# Shaping a minibinder against a Dictyoglomus sigma factor

A methionine, with its long, flexible, sulfur-bearing side chain, sits on one helix of our target among a mix of oily and charged neighbours. The target is the ECF-subfamily sigma-24 subunit of RNA polymerase from Dictyoglomus, or possibly one domain of it.

Target sequence: MSDIISYFQVYGEKIYRYLRKLLREEEAAKDILQETFLRAMKTNIEEKTAKNYLFRIAHNLAIDYLEERNRFLDLDTEDKDEYDPEEIIEKKDIWKLLSPLEKSILILYYQEGYSYEEISEKLNIPLNTLKSHIYRAKKKIYNYLKEEK

Starting minibinder, 68 residues in three helices: DERVSRALARFADTVDESIARATPEKARAIREIVHSFLAEVFTTKSTDPEEIVSMIRQYERAIKAAAQ

Computed backbone of the complex, before any changes:
Amino acid sequence: MSDIISYFQVYGEKIYRYLRKLLREEEAAKDILQETFLRAMKTNIEEKTAKNYLFRIAHNLAIDYLEERNRFLDLDTEDKDEYDPEEIIEKKDIWKLLSPLEKSILILYYQEGYSYEEISEKLNIPLNTLKSHIYRAKKKIYNYLKEEK
Amino acid sequence: DERVSRALARFADTVDESIARATPEKARAIREIVHSFLAEVFTTKSTDPEEIVSMIRQYERAIKAAAQ
């Protein structure tokens, strides 16, 4: 059996779960998972780096997708006059404060239980840069929650 | 196994080429075939490289047919 086939069988569910949490959109998560493995099929992947390599592809595709989706929201903003201000504001308002990268890091750290070092390797980000993103994200959340009280 | 790896790489190239030329309707059909391919090939319990290559080629032919 090909190494890439076995890697998908071992890591596919974990990557899919990550994508679902990040994107909050089932069809996009499936599409990005498929693209992740299609891209991996074109390369020879070493076993010891396979998990981080697959996560990095999925992460980059998801970030690109979210950045494109956010640009559509900016051009056709729904925060304008079309929305009734009496509508219930969902917890996703906190989620909107975070950049796609901040969302990814918080999911990996708080929900998937990865260490800072593991996330640094998966996303190919220097450890100090990662800590800065976490600090900034926590500050955004704290300020939002403080204002809501 | 190098035979399976080479077949997978060719399949991925075929998908990219086919989608690049496709109308939106054909691209959607191609993506559905890719979904079926991933579901079948990546859950297979076969260890015979020739069975796996044959399966990959079957889906590759389906991709090309959907693109025409």

Every structure and effect on binding here is computed, so treat each as a plausible guess that has not been measured. Changes are always in the binder, and each variant is compared with the parent, meaning the best design so far. The starting design has no reliably predicted position on the target, so its contacts are unknown.

## 1. A9L/V34I/V41I/F42I

This variant enlarges A9 in helix 1 and puts isoleucine at three positions in helix 2, none with a known partner. The upshot is that it is predicted to bind about as well as the parent. Its placement remains uncertain, so reshuffling these hydrophobic side chains seems insufficient to define an interface. The parent stays.

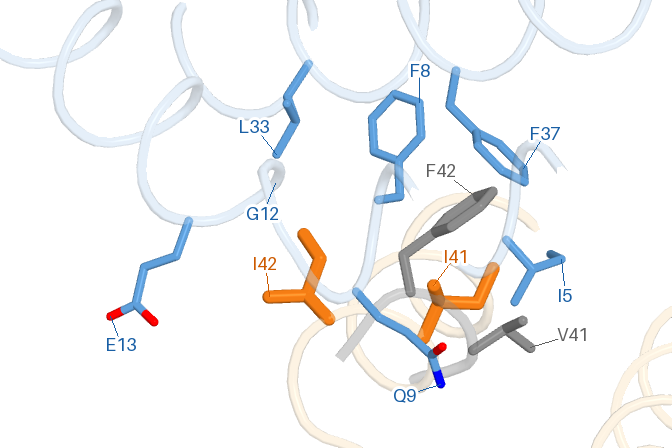
F42I and V41I near target I5, F8, L33 and F37, with the old binder laid onto the new pose, old side chains in gray, new ones in orange and target residues in blue. In every panel, a dashed line is a polar contact in that particular model; a bond that most other predictions lack is treated as absent in the text.

## 2. F42Y

Binder F42, in helix 2 and without assigned contacts, gains a hydroxyl on its ring. With F42Y, the predicted affinity stays about where it was. Tyrosine can form hydrogen bonds, but no dependable partner emerges, and the change is not kept.

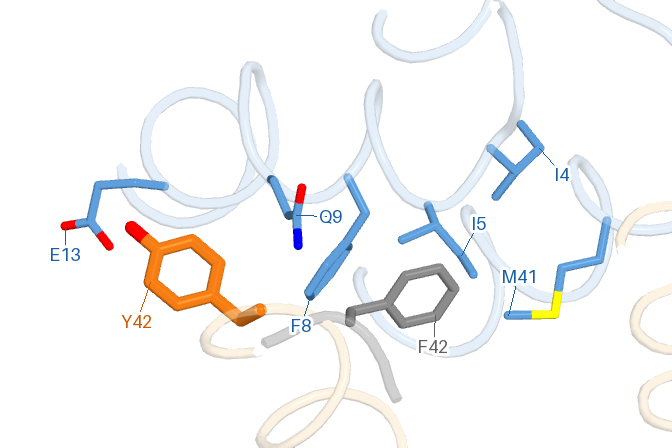
F42Y with target I4, I5, F8, Q9, E13 and M41.

## 3. L8Y/F42V/S46N/I52M

These changes fall in helix 1, helix 2, the following loop and helix 3, all at residues with unknown contacts. If we introduce them, we see looser predicted binding. The variant has no settled placement either, so contacts cannot explain the loss or assign it to one change. All four are dropped.

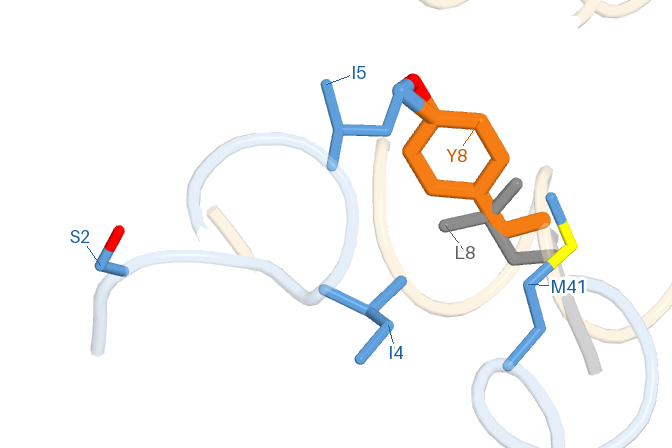
L8Y with target S2, I4, I5 and M41.

## 4. V15A/H35Y/F42Y/S46D

Here binder V15 in helix 1 shrinks, helix 2 takes two tyrosines, and loop residue S46 becomes acidic. None has an established partner. The sequence containing these changes is predicted to bind more loosely. Its position on the target is unresolved, which leaves the cause open, and the parent stays.

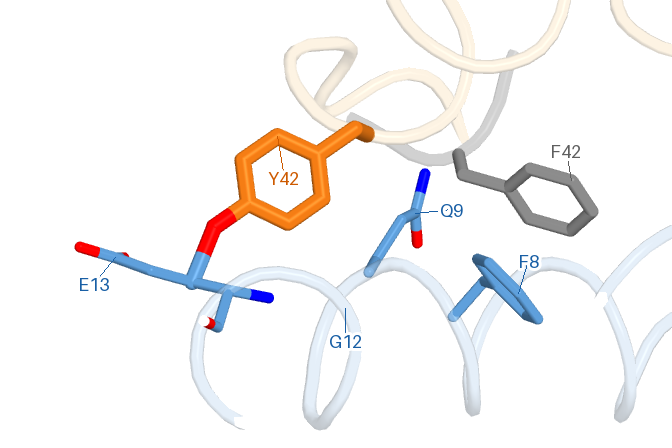
F42Y near target F8, Q9, G12 and E13, with the old binder laid onto the new pose.

## 5. F37I

Binder F37 in helix 2, whose contacts are unknown, trades its flat ring for a smaller, branched side chain. The verdict on F37I is that predicted affinity is down. There is no trustworthy interface to inspect, though lost packing or isoleucine's weaker fit to a helix could contribute. Phenylalanine stays.

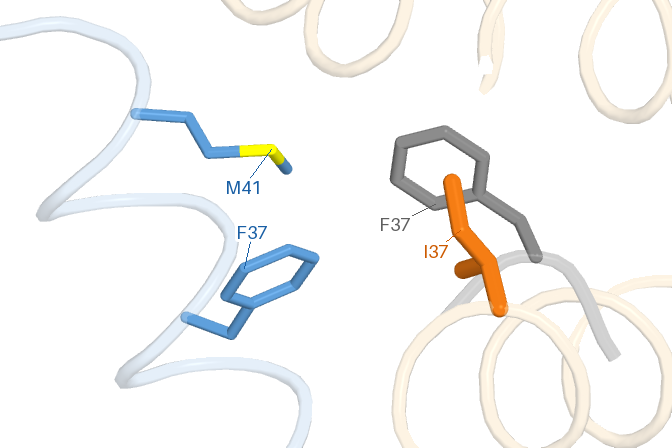
Binder F37I beside the target's own F37 and M41.

## 6. D16E

Binder D16 in helix 1, also without a known partner, grows by one methylene and keeps its charge. With D16E, the binder is expected to hold the target about as firmly. The extra reach brings no definite placement, and the change is set aside.

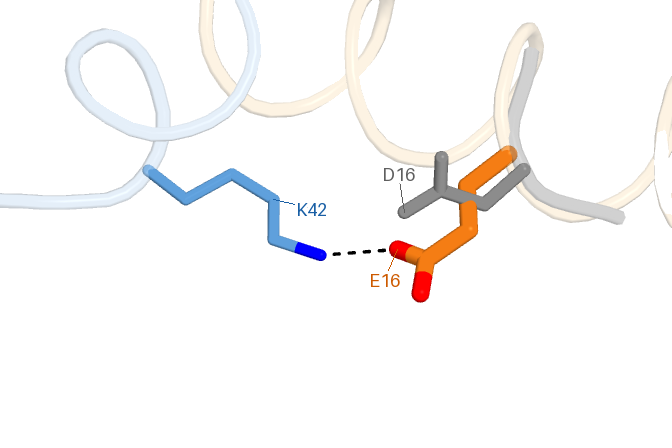
D16E with target K42.

## 7. H35R

Binder H35 in helix 2 has no assigned contacts, and arginine makes this position longer and reliably positive. The H35R variant turns out to bind about the same in the prediction. R35 does form modelled salt bridges with target E27 and D31, which shows that attractive contacts need not improve the design as a whole. The starting design remains the parent.

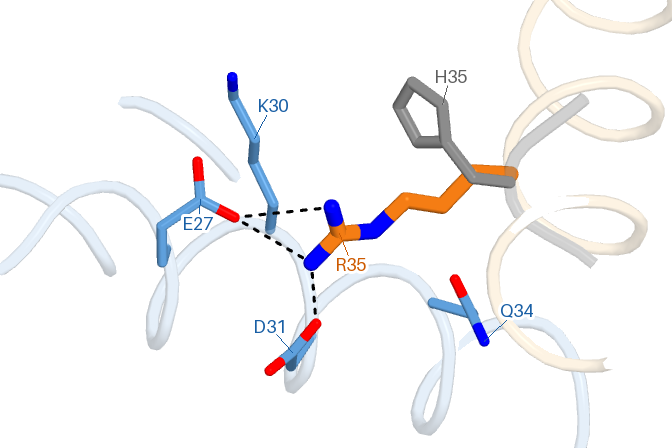
H35R with target E27, K30, D31 and Q34.

## 8. I63V

This change trims a carbon from binder I63 in helix 3, which has no known target partner. With I63V, the computed affinity is essentially level. Placement is still uncertain, and so small a trim may simply matter little. It is not carried forward.

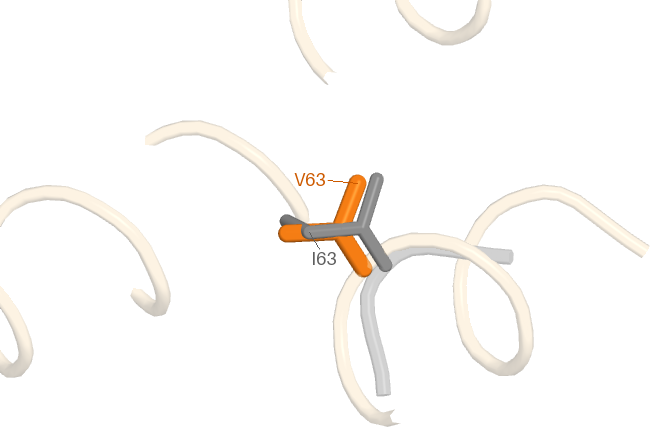
I63V, with no target residue close enough to draw.

## 9. F37W

Binder F37, still without defined contacts, now takes the larger ring system of tryptophan. Introducing F37W gives looser modelled binding, and no reliable contacts explain why. Since isoleucine also loses ground, phenylalanine's size and shape may suit this spot in helix 2. It stays.

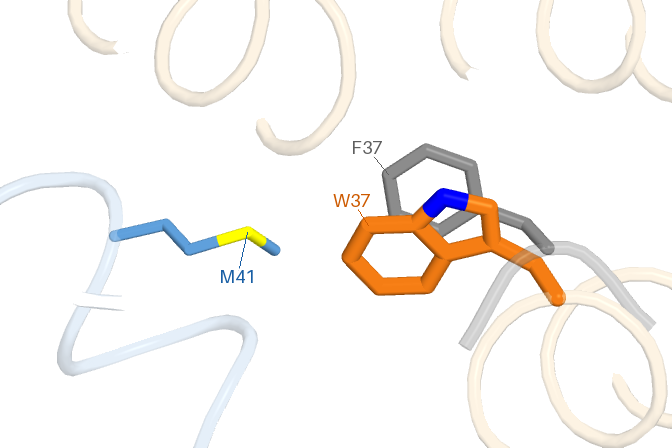
Binder F37W with target M41.

## 10. L8E

Binder L8, an oily helix 1 residue with no established partner, becomes a negatively charged glutamate. The sequence containing L8E is predicted to bind far more tightly, and it becomes the parent.

The binder now has a well-defined position. E8 lies against target D3, I4, I5 and M41, and hydrogen-bonds to the backbone of I4 and I5. Those isoleucines begin a target helix, where backbone NH groups lack their usual partners. The carboxylate probably caps this helix end, a directional interaction that leucine and tyrosine cannot match. That benefit apparently outweighs repulsion from nearby target D3.

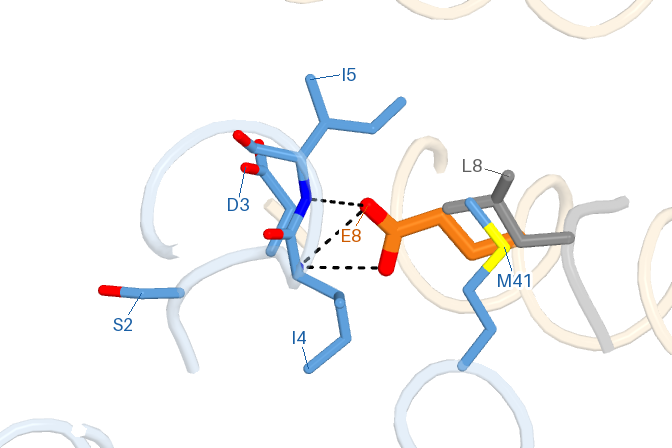
L8E with target S2, D3, I4, I5 and M41.

## 11. E8I

Isoleucine replaces binder E8, which bonds to the backbone of target I4 and I5 and touches D3 and M41. The readout for E8I is that predicted affinity is sharply down. The binder loses its defined placement. Isoleucine's side chain cannot accept hydrogen bonds, so this supports the capping explanation, and E8 is retained.

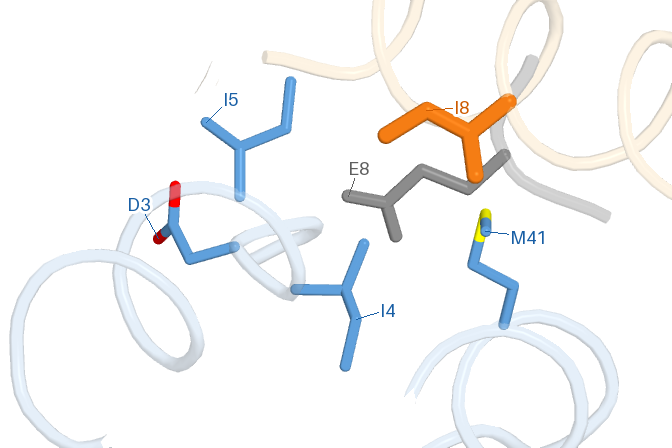
E8I with target D3, I4, I5 and M41.

## 12. V4N/F11Y/F42Y/I52V

In binder helix 1, V4 touches target D3, and F11 rests against target L38 and M41. In helix 2, F42 meets target F8, G12 and L33, while I52 in helix 3 only grazes target D3 and I5. With these four changes, the binder is predicted to hold the target far less firmly.

No dependable placement survives. Adding polar groups to hydrophobic contacts is a plausible cause, but no single change can be blamed. F42Y alone was neutral, though in a parent with no defined interface to disrupt. The set is discarded.

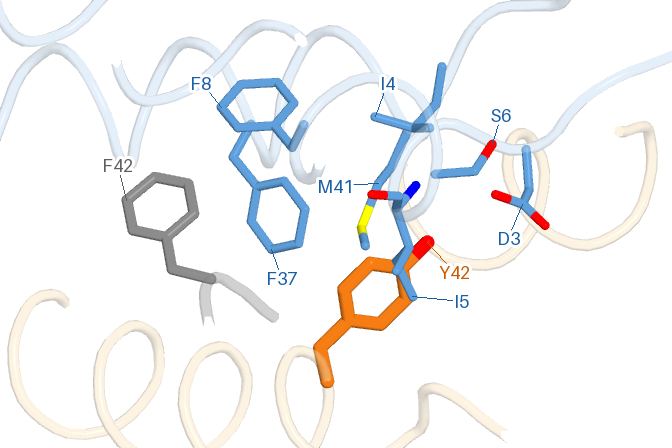
F42Y near target I4, I5, F8, F37 and M41, with the variant laid onto the parent's pose.

## 13. A9Y/I19R/H35R/T44I

In binder helix 1, A9 just brushes target M41, and I19 has no consistent partner. H35 in helix 2 touches and hydrogen-bonds to target Q34, and loop residue T44 bonds through its backbone to target Q9. The upshot is that this variant is predicted to bind far better. It becomes the parent, adding all four changes to L8E.

Binder Y9 now leans on target K42, and R19 forms a salt bridge with target E35. R35 keeps the hydrogen bond to target Q34 and pairs with E27 and D31, despite lying against the target's positive K30. I44 preserves the backbone bond. Elsewhere, binder D13 gains a salt bridge with target K42, the backbone of V41 replaces that of S46 in bonding to target Q9, and binder M55 leaves target I5.

Matching arginines to the target's acidic stretch probably helps. Still, H35R alone was neutral in the starting design, so the credit belongs to the set.

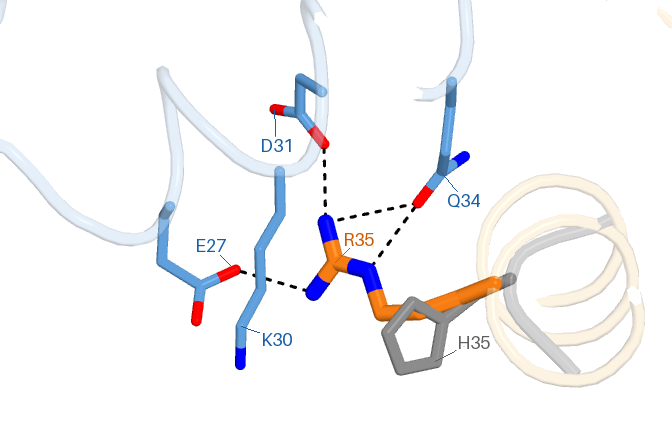
H35R among target E27, K30, D31 and Q34.

## 14. R31N/V34L/L38A/I44Q

In binder helix 2, the backbone of R31 bonds to target Q34, V34 touches target Q34 and L38, and binder L38 nestles among target F8, L33, Q34 and F37. In the loop, I44 makes its backbone bond to target Q9. With these changes, the predicted affinity falls steeply.

Binder N31 still bonds to target Q34, and L34 keeps the old partners. However, A38 reaches only target F8, and Q44 has no lasting contact, although binder V41 picks up target F8. Hollowing out the hydrophobic contact at position 38 is a likely cause, with the lost loop bond another candidate. The parent stays.

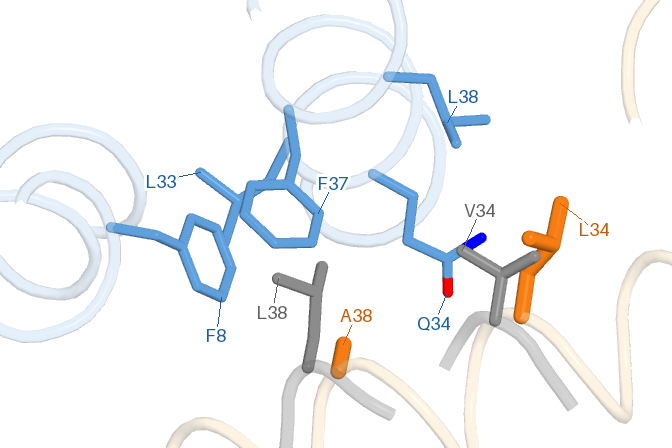
Binder L38A and V34L with target F8, L33, Q34, F37 and L38.

## 15. E8L/Y9F/Q58R/A67G

Binder E8 bonds to the target's helix end and Y9 rests on target K42, while Q58 and A67 in helix 3 make no regular contact. If we introduce these changes, we see looser computed binding.

L8 still touches target I4, I5 and M41 but lacks the backbone bonds, and F9 stays on target K42. R58 and G67 remain unengaged. Binder V4 loses target D3, and binder L38 and F42 lose target L33. The missing cap probably contributes, and glycine may also weaken helix 3. Unlike the starting design, this leucine variant keeps a defined position, perhaps helped by the added salt bridges. It is not kept.

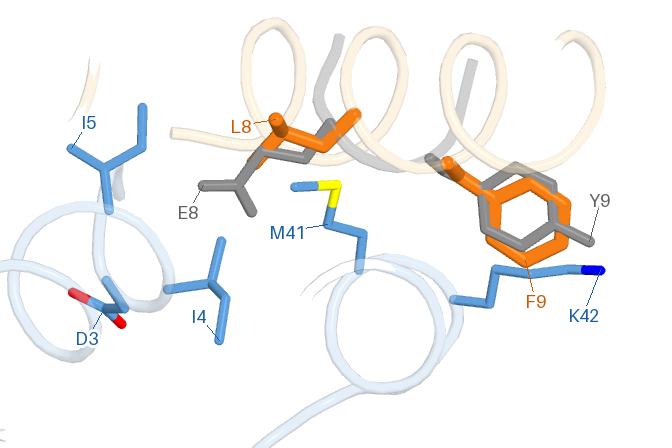
E8L and Y9F with target D3, I4, I5, M41 and K42.

## 16. S5Y

Binder S5 in helix 1, which only skims target D3, becomes a bulky tyrosine. The sequence containing S5Y is expected to bind more loosely. Y5 gains contact with target N44, so the contacts do not account for the decline. Serine stays.

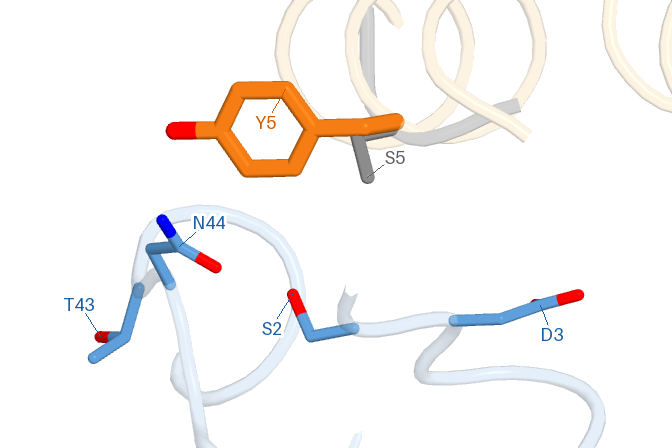
S5Y with target S2, D3, T43 and N44.

## 17. D16E

In the current parent, binder D16 in helix 1 forms a salt bridge with target K42. The verdict on lengthening it to glutamate is that predicted affinity is roughly flat. E16 makes the same bridge, presumably because the flexible lysine accommodates either length. The parent keeps D16.

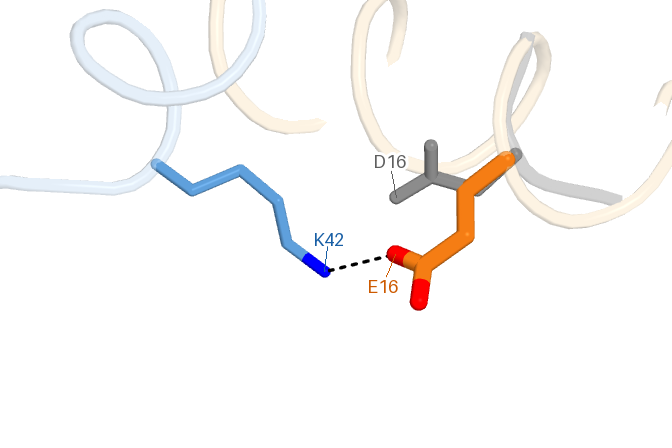
D16E beside target K42.

## 18. D1E/S5P/R19L/R31F

At the binder's N-terminus, D1 lightly touches target S2 and D3, and S5 in helix 1 grazes that same D3. R19 pairs with target E35, and the backbone of R31 bonds to target Q34. With these changes, the binder is predicted to hold the target far less firmly.

Its placement becomes unreliable. Proline may distort helix 1 near E8, and leucine cannot make R19's salt bridge, but these effects cannot be separated. None of the changes is kept.

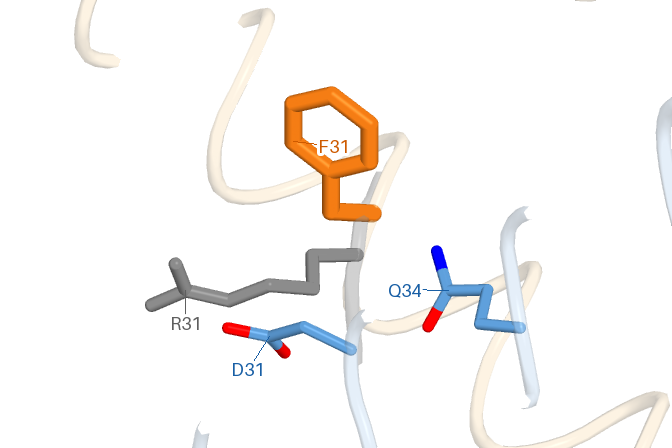
R31F with target D31 and Q34.

## What this target wants from a binder

The best design is variant 13, which carries L8E/A9Y/I19R/H35R/T44I. It is predicted to bind far better than the start, with a confidently modelled interface.

Final sequence: DERVSRAEYRFADTVDESRARATPEKARAIREIVRSFLAEVFTIKSTDPEEIVSMIRQYERAIKAAAQ

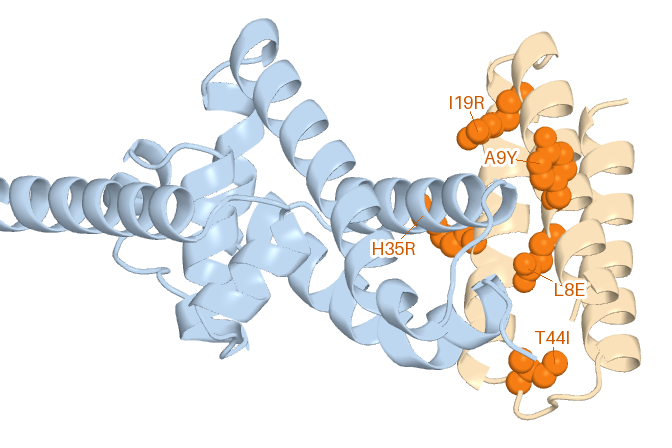
The whole final complex, with the target in pale blue, the binder in pale orange and the side chains changed by L8E/A9Y/I19R/H35R/T44I as orange spheres.

The predictions most clearly favor glutamate at binder position 8, where it can bond to the backbone of target I4 and I5. They also favor a hydrophobic centre. Binder F11, A12 and V15 together cover target L38 and M41, while binder F37, L38, V41, F42 and I56 cover the patch around target I5, F8, L33 and F37.

Around that centre, the favored design matches charges, with binder R19 and R35 facing target E35, E27 and D31, and binder D13 and D16 joining Y9 at target K42. The arginines and tyrosine arrive together, so their individual worth is uncertain, and either acid serves at position 16. Binder positions 31, 41 and 44 offer backbone bonds to target Q34 and Q9, so local shape probably matters there.

The predictions argue against a hydrophobic residue at binder position 8, tyrosine at 5 and, at least in the starting design, isoleucine or tryptophan at 37. More tentatively, because these changes come in groups, they discourage shrinking binder L38, adding polar groups to the hydrophobic centre, removing R19 or putting proline in helix 1.